# Substitutions in an antibody Fv against a Bacillus DUF2187 protein

The starting design was an antibody Fv modelled against a DUF2187 domain-containing protein from Bacillus, lying across the target's strands and an adjoining helix.

Target sequence: MLDDVVQFCYRKNPSIVLTGYVVSVLENTVIVDISNMQHSLDKDIAIRQVVRHGKYTKVSNEKMKQEEQMCTFSM

Starting design: VH: QVQLQQSGPRLVRPSQTLSLTCAISGDSITDLLSRWSWIRQSPSRGLEWLGRTNYILSWDNYYAVSVKSRITVNPDTSRNQFTLQLNSVTPEDTALYYCARLSFRHSAGRSFDYWGQGTLVTVSS VL: QSALTQPASVSGSPGQSITISCTGTSSNIGYSDYVSWYQQHPDKAPKVLLYDVSKRASGVSSRFSGSKSGNTASLTISGLQAEDQADYHCSSLASNKEWVFGGGTKLTVL

This is the structural model for those sequences.
Amino acid sequence: MLDDVVQFCYRKNPSIVLTGYVVSVLENTVIVDISNMQHSLDKDIAIRQVVRHGKYTKVSNEKMKQEEQMCTFSM
Amino acid sequence: QVQLQQSGPRLVRPSQTLSLTCAISGDSITDLLSRWSWIRQSPSRGLEWLGRTNYILSWDNYYAVSVKSRITVNPDTSRNQFTLQLNSVTPEDTALYYCARLSFRHSAGRSFDYWGQGTLVTVSS
Amino acid sequence: QSALTQPASVSGSPGQSITISCTGTSSNIGYSDYVSWYQQHPDKAPKVLLYDVSKRASGVSSRFSGSKSGNTASLTISGLQAEDQADYHCSSLASNKEWVFGGGTKLTVL
Repeated sequence: MLDDVVQFCYRKNPSIVLTGYVVSVLENTVIVDISNMQHSLDKDIAIRQVVRHGKYTKVSNEKMKQEEQMCTFSM
Repeated sequence: QVQLQQSGPRLVRPSQTLSLTCAISGDSITDLLSRWSWIRQSPSRGLEWLGRTNYILSWDNYYAVSVKSRITVNPDTSRNQFTLQLNSVTPEDTALYYCARLSFRHSAGRSFDYWGQGTLVTVSS
Repeated sequence: QSALTQPASVSGSPGQSITISCTGTSSNIGYSDYVSWYQQHPDKAPKVLLYDVSKRASGVSSRFSGSKSGNTASLTISGLQAEDQADYHCSSLASNKEWVFGGGTKLTVL
């Protein structure tokens, strides 16, 4: 959860997929830092996004063959 | 323990390309929480961020406006290292060059938490 | 011309407290709380002291503290020691997603 990289749909325009870092885990939501994405997107998109549990997907680059397929993680 | 080891020539002639290498140990160049950066330091300009590369589903590069027409940062996953190429150098590019890791970990926030040893590059005839 | 303004030098006596300011704009210091501070001894690479305005990096003494108000960040060093004599740099994420640095402050411990 914390420090996970996640993808989710931008609330104001669901055709935009955002990628970012979970910086806070709350009871019903996570706060995601998308500062890695904002240089390629509209400058008005806030660098911190609130995303409900179940509305984001964890990303894993280094173990995606086995552990990513087997480790669907939810809090 | 993360360590960044720099290498490359220390003298470059004007109009040529400056090329430096940063080898990473104790971390992976494809680590999702790391951005691999180049920062230089000179008496007249202080510390100056040049750019970075990182991997999240694909390689993403971002460069400072002041150098973006001349700079390339190249990852090499097979050697766990990344390079700086700065084209068409002038004496104003003389500086102490550092590679550094920008961390996105909650335990290190948004900071350059590991630095290479530095390479003084002189651009002169 | 650094994007962030720091005093060129500050001095203090052993045991005293000093504060180093770092002033920017709404496009950098005022843009987010991604503000960090680095200590640099002569002939050494910078070493991170603080991140996210006020959080100490691993192994950094509680004598180092940070704060931010508006477009100005501050580093405070309490209980000055001889080994604190170094250059200090602030850094911030700017709204154009570049990292910007202050010009550096030379701290002398007298």

All structures and outcomes here are a structural model's predictions, plausible but never measured. Numbering is sequential along each chain. Binder residues carry a VH or VL label, and unlabelled residues belong to the target.

VH L32, L33, I56 and F104 gathered around the target's Y21, while VH H106 reached L2 and D3. The acidic D33 formed a salt bridge with VH R110 and a hydrogen bond with VL Y34. Along the helix, VH R35 lay against N36, and VH Y62 and VL K97 against H39. Each round was built on the best design so far, the parent, and compared with it.

## Round 1: VH L to Y at position 32, Y to V at 55

Changing VH L to Y at position 32 and Y to V at position 55 gave a far poorer predicted binder. VH L32 had nestled against V5, S60 and N61, with VH Y55 also touching N61. The variant could not be placed reliably, so crowding by the new ring and lost packing from the smaller valine remained only possibilities.

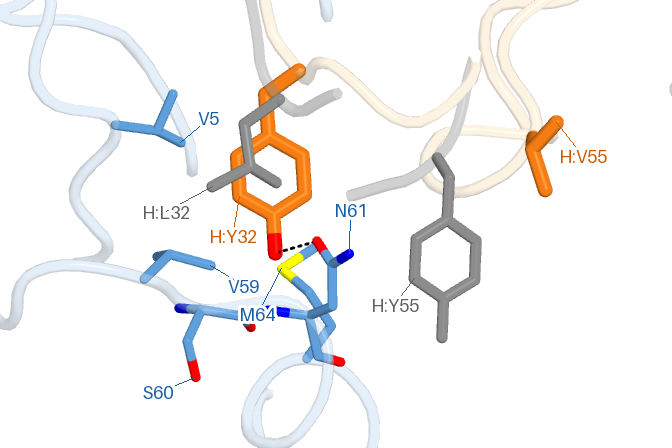
VH L to Y at 32 and Y to V at 55 near V5, S60 and N61, with old side chains gray, new ones orange and target residues blue. These views use one predicted model apiece and draw its polar contacts as dashes; some don't hold up in repeat predictions, and the text doesn't count them.

## Round 2: VH I to R at position 56, VL Y to K at 34

With VH I to R at position 56 and VL Y to K at position 34, the Fv was a much poorer predicted binder. VH I56 had rested on Y21, while VL Y34 hydrogen-bonded to D33 and R48 and lay against I47. No dependable pose emerged. Both substitutions put flexible, charged side chains where nonpolar surface had packed, and either could have been responsible.

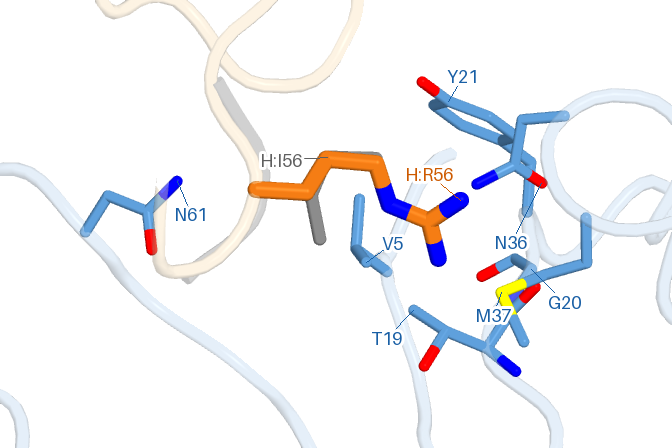
VH I to R at 56, overlaid on the parent's pose, near T19, Y21 and N36.

## Round 3: VL Y to R at position 34

The single substitution of VL Y to R at position 34 produced a far poorer predicted binder. Its placement was uncertain, even though arginine could in principle pair with D33. Tyrosine probably suited this spot because its neutral hydroxyl could serve both D33 and R48 while its ring covered I47. A positive charge might instead repel R48.

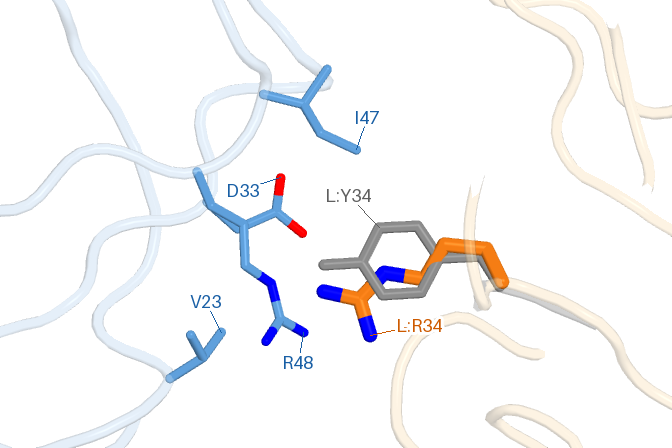
VL Y to R at 34, overlaid on the parent's pose, near D33, I47 and R48.

## Round 4: VH D to I at position 31, L to F at 32

Next came VH D to I at position 31 and L to F at position 32, and the result was a much poorer predicted binder. VH D31 had made no steady target contact, and the variant had no trustworthy pose. As in round 1, a ring may have been too bulky for the space VH L32 filled beside V5, though neither round isolated that change.

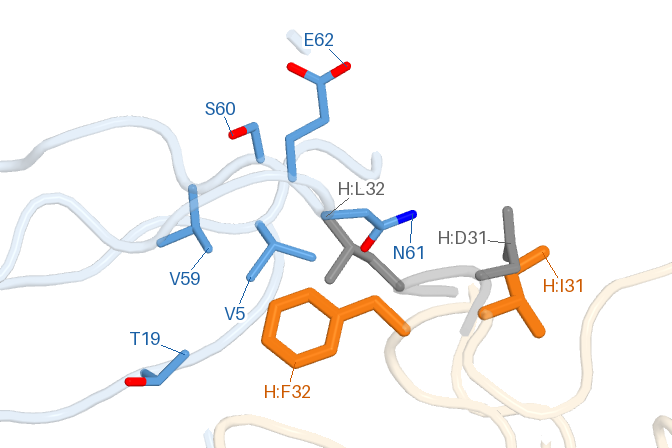
VH D to I at 31 and L to F at 32 beside V5, S60 and N61.

## Round 5: VH L to N at position 57, H to R at 106

Pairing VH L to N at position 57 with H to R at position 106 made a far poorer predicted binder. VH L57 had touched V59, and VH H106 had fitted against L2 and hydrogen-bonded to D3. The long arginine may have disturbed that close approach, but without a reliable pose the cause stayed open.

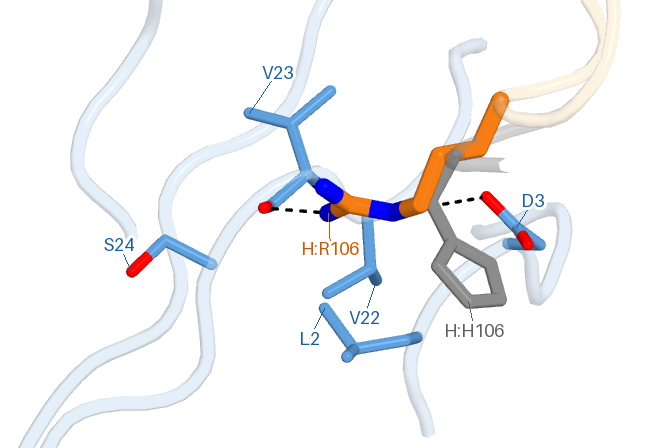
VH H to R at 106 near L2, D3 and V23.

## Round 6: VH L to H at position 33

Substituting VH L to H at position 33 yielded a better predicted binder, which became the parent. Histidine kept leucine's packing against D3 and Y21 and added a hydrogen bond to the D3 backbone. Elsewhere, VL Y34 gained packing with R48. The likely advantage was a compact ring that could both cover Y21 and satisfy a polar backbone group on the strand.

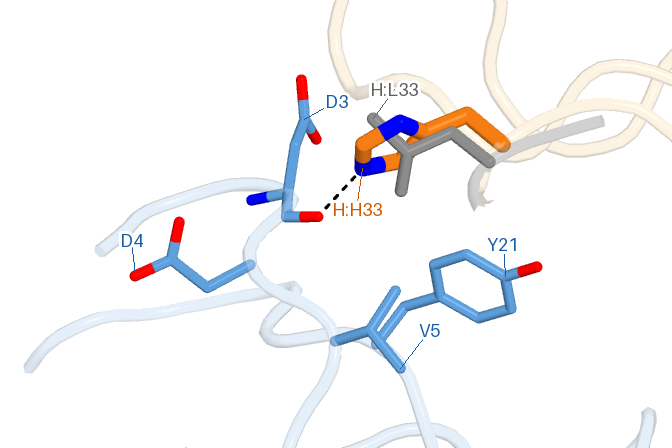
VH L to H at 33 with D3, V5 and Y21.

## Round 7: VH R to H at position 52, D to S at 60

VH R to H at position 52, together with D to S at position 60, left predicted binding about the same, and the parent was kept. VH R52 had hydrogen-bonded to the N36 backbone and VH D60 to H39. The histidine only grazed Q38, and the serine had no lasting contact. VH R35 also let go of Y21, while the VH T30 backbone gained a hydrogen bond to N61. Either the lost bonds were worth little or the new one compensated.

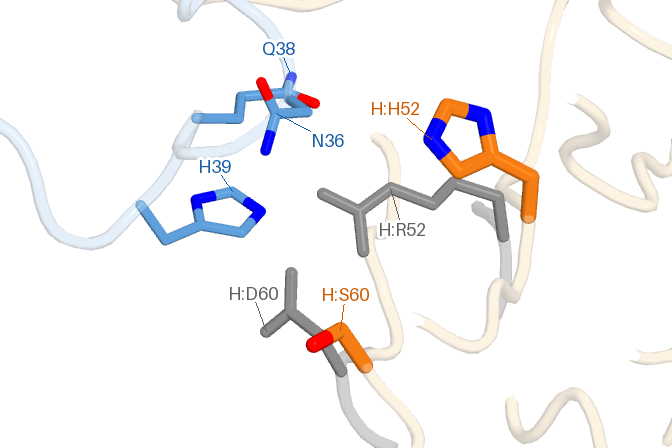
VH R to H at 52 and D to S at 60 near N36, Q38 and H39.

## Round 8: VH H to W at position 33

Changing VH H to W at position 33 made the Fv a poorer predicted binder. Tryptophan preserved the hydrogen bond to the D3 backbone and the contact with Y21, but its packing shifted from D3 to V5. The bond alone was evidently not enough, and the larger ring may have sat less comfortably.

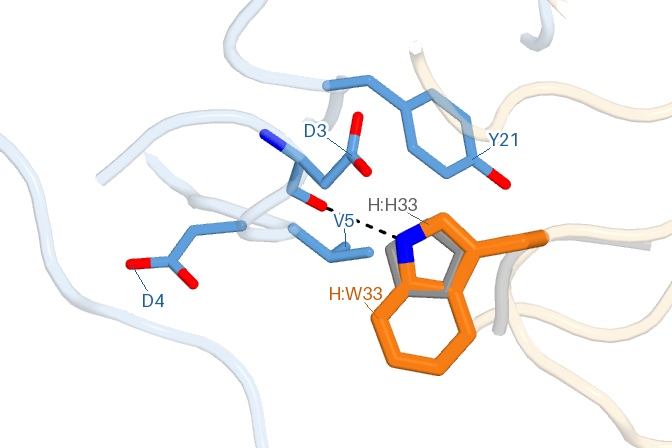
VH H to W at 33 beside D3, V5 and Y21.

## Round 9: VH R to G at position 35, H to T at 106

The combination of VH R to G at position 35 and H to T at position 106 was a better predicted binder, and both were carried forward. Threonine retained histidine's packing with L2 and D3 and its hydrogen bonds to D3, and it also reached V23. Its hydroxyl and methyl plausibly matched this mixed polar and greasy patch.

Glycine gave up arginine's hydrogen bonds and packing with Y21 and N36, and VL Y34 lost its packing against R48. Those losses did not explain an improvement. Removing the arginine may have relieved crowding, or threonine may have outweighed its loss.

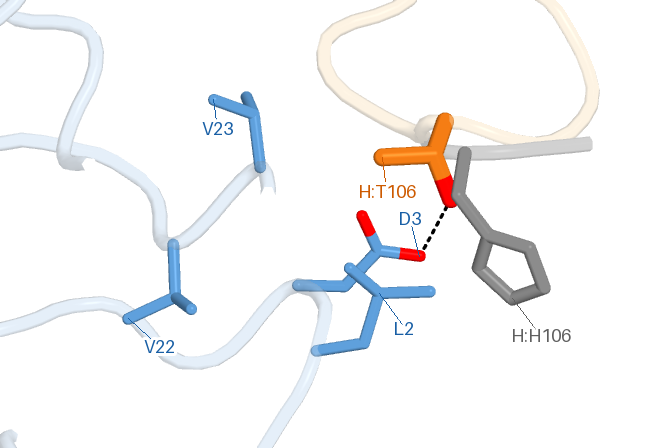
VH H to T at 106 with L2, D3 and V23.

## Round 10: VH I to L at position 56, VL K to G at 97

From VH I to L at position 56 and VL K to G at position 97 came a better predicted binder, the new parent. Leucine held isoleucine's contacts with T19 and Y21 and extended to V5. VL K97 had leaned on Q38 and I47, whereas glycine hydrogen-bonded to H39 through its backbone.

Q38 gained hydrogen bonds with VL Y31 and the VL A94 backbone, plus packing from VL L93. Meanwhile VH H33 lost its packing against D3, and VH R52 its bond to N36. Glycine may have let the VL loop settle against the helix, but its share could not be separated from leucine's.

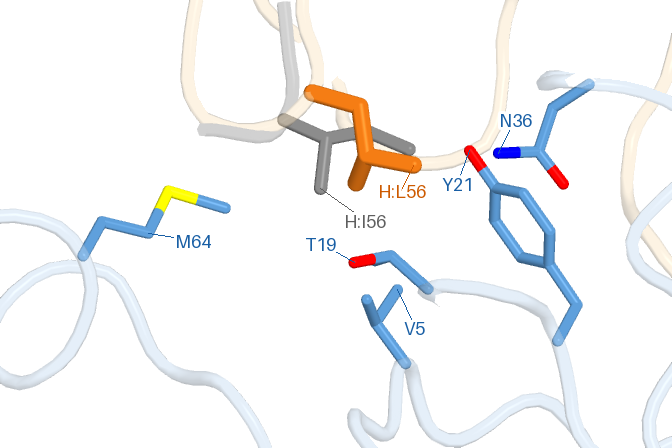
VH I to L at 56 near V5, T19 and Y21.

## Round 11: VH R to L at position 110, VL L to H at 93

The variant carrying VH R to L at position 110 and VL L to H at position 93 was a poorer predicted binder. The salt bridge to D33 disappeared, leaving leucine merely brushing Y21 and S35, while histidine replaced packing against Q38 with a hydrogen bond. VH L32 also lost its backbone bond to Y21, and VH H33 moved from Y21 to V5. Losing the charge pair was a plausible cause, though it was not tested alone.

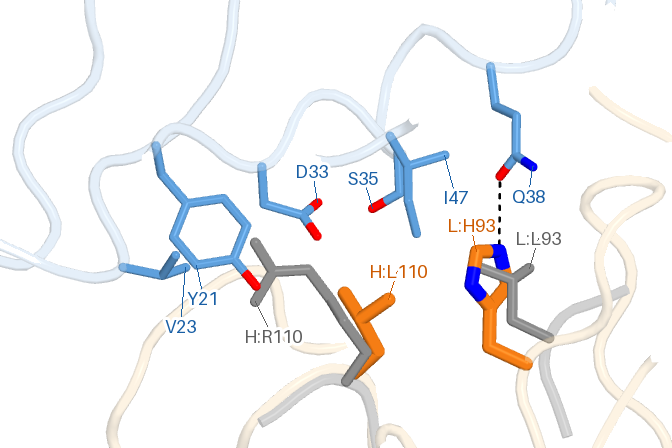
VH R to L at 110 and VL L to H at 93 near Y21, D33 and Q38.

## Round 12: VH L to V at position 32, H to Y at 33

With VH L to V at position 32 and H to Y at position 33, the Fv was a comparable predicted binder, so the parent stood. Valine kept the backbone bond to Y21 but no longer reached V5, and VL L93 slipped off Q38. Tyrosine bonded to the D3 backbone and packed against D3 and Y21, suggesting that another polar ring could fill histidine's role, at least alongside valine.

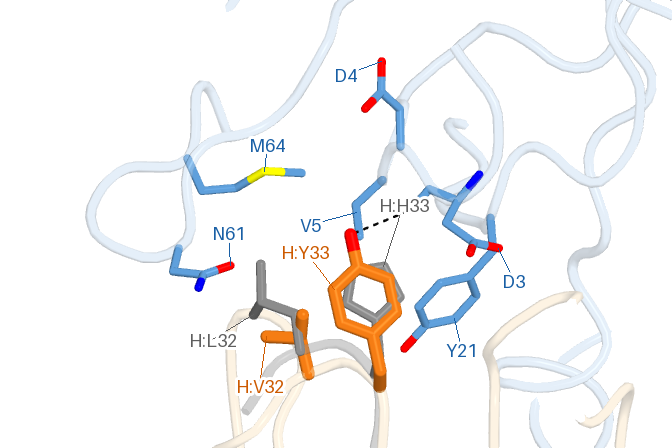
VH L to V at 32 and H to Y at 33 with D3, V5 and Y21.

## Round 13: VH H to I at position 33

On its own, VH H to I at position 33 gave a poorer predicted binder. Isoleucine still covered Y21 but could not hydrogen-bond to the D3 backbone. At the helix, bonds to N36 and H39 passed from VH Y62 and VL G97 to VH R52 and D60. Together with round 6, this suggested that a purely aliphatic side chain did only part of the job.

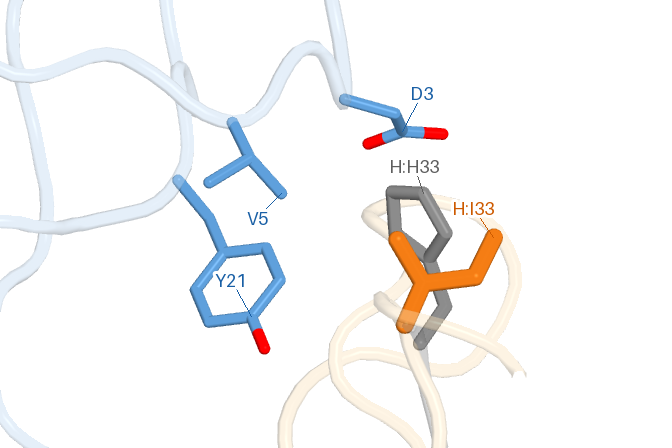
VH H to I at 33 near D3, V5 and Y21.

## Round 14: VH L to F at position 56, VL Y to L at 31

Introducing VH L to F at position 56 and VL Y to L at position 31 led to a poorer predicted binder. Phenylalanine kept the contacts with V5, T19 and Y21 and added N36. VL L31 only skimmed Q38, where tyrosine had hydrogen-bonded while resting on I47, and VH T106 lost touch with L2. The missing tyrosine contacts offered the simpler explanation, although phenylalanine's bulk could have contributed.

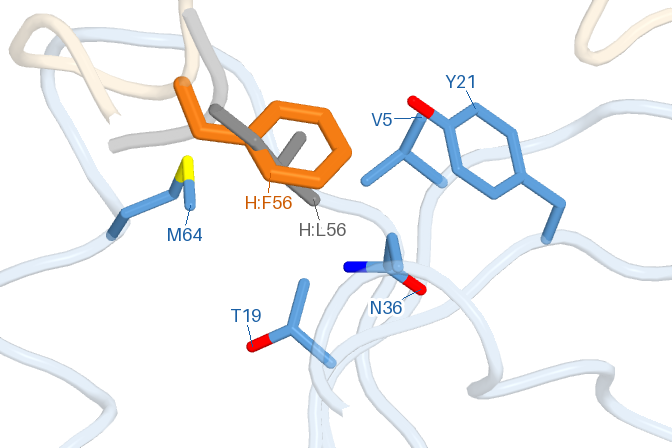
VH L to F at 56 beside V5, T19, Y21 and N36.

## Round 15: VH L to Q at position 57

VH L to Q at position 57 made neither a clearly better nor a clearly poorer predicted binder, and was not kept. Glutamine maintained leucine's contact with M64 and added V59. The helix hydrogen bonds changed partners as in round 13, VH H33 regained packing with D3, and VL L93 left Q38. This position seemed able to accept a polar side chain long enough to pack.

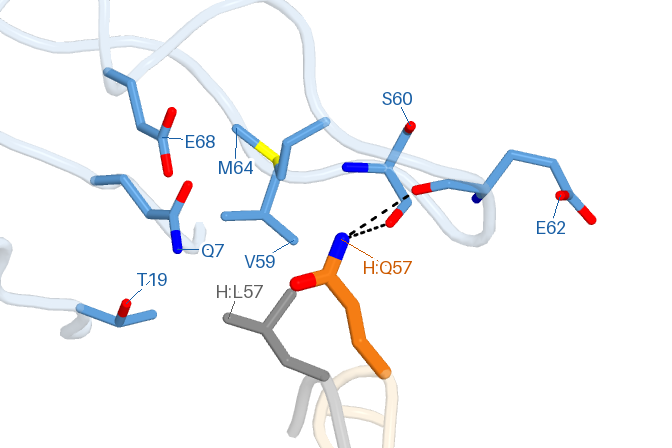
VH L to Q at 57 near V59 and M64.

## The final design and what the target wants

The best design came from round 10 and was a far better predicted binder than the start. It differed by VH H33, G35, L56 and T106, and VL G97.

Final design: VH: QVQLQQSGPRLVRPSQTLSLTCAISGDSITDLHSGWSWIRQSPSRGLEWLGRTNYLLSWDNYYAVSVKSRITVNPDTSRNQFTLQLNSVTPEDTALYYCARLSFRTSAGRSFDYWGQGTLVTVSS VL: QSALTQPASVSGSPGQSITISCTGTSSNIGYSDYVSWYQQHPDKAPKVLLYDVSKRASGVSSRFSGSKSGNTASLTISGLQAEDQADYHCSSLASNGEWVFGGGTKLTVL

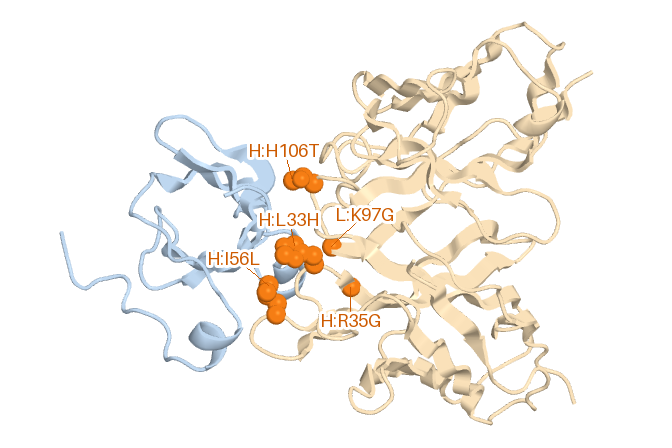
The final complex, with the target pale blue, the binder pale orange and side chains that differ from the start as orange spheres.

Over the strands, the predictions favored modestly sized side chains: aliphatic ones at VH 32 and 56 near V5 and Y21, and a polar ring at VH 33 that bonded to the D3 backbone. Histidine had the clearest support there, ahead of leucine, isoleucine and tryptophan. Threonine at VH 106, against L2, D3 and V23, was favored jointly with glycine at VH 35. VH F104 also covered Y21 but was never varied.

Around D33, they favored tyrosine at VL 34 and, less certainly, a salt bridge from VH R110. The helix was met by VL Y31 and by backbone hydrogen bonds from VL A94, S95 and G97 to Q38 or H39.

The predictions argued against arginine at VL 34. On the evidence of paired substitutions only, they also disfavored lysine there, aromatic rings at VH 32, arginine at VH 56 or 106, and leucine at VH 110 or VL 31.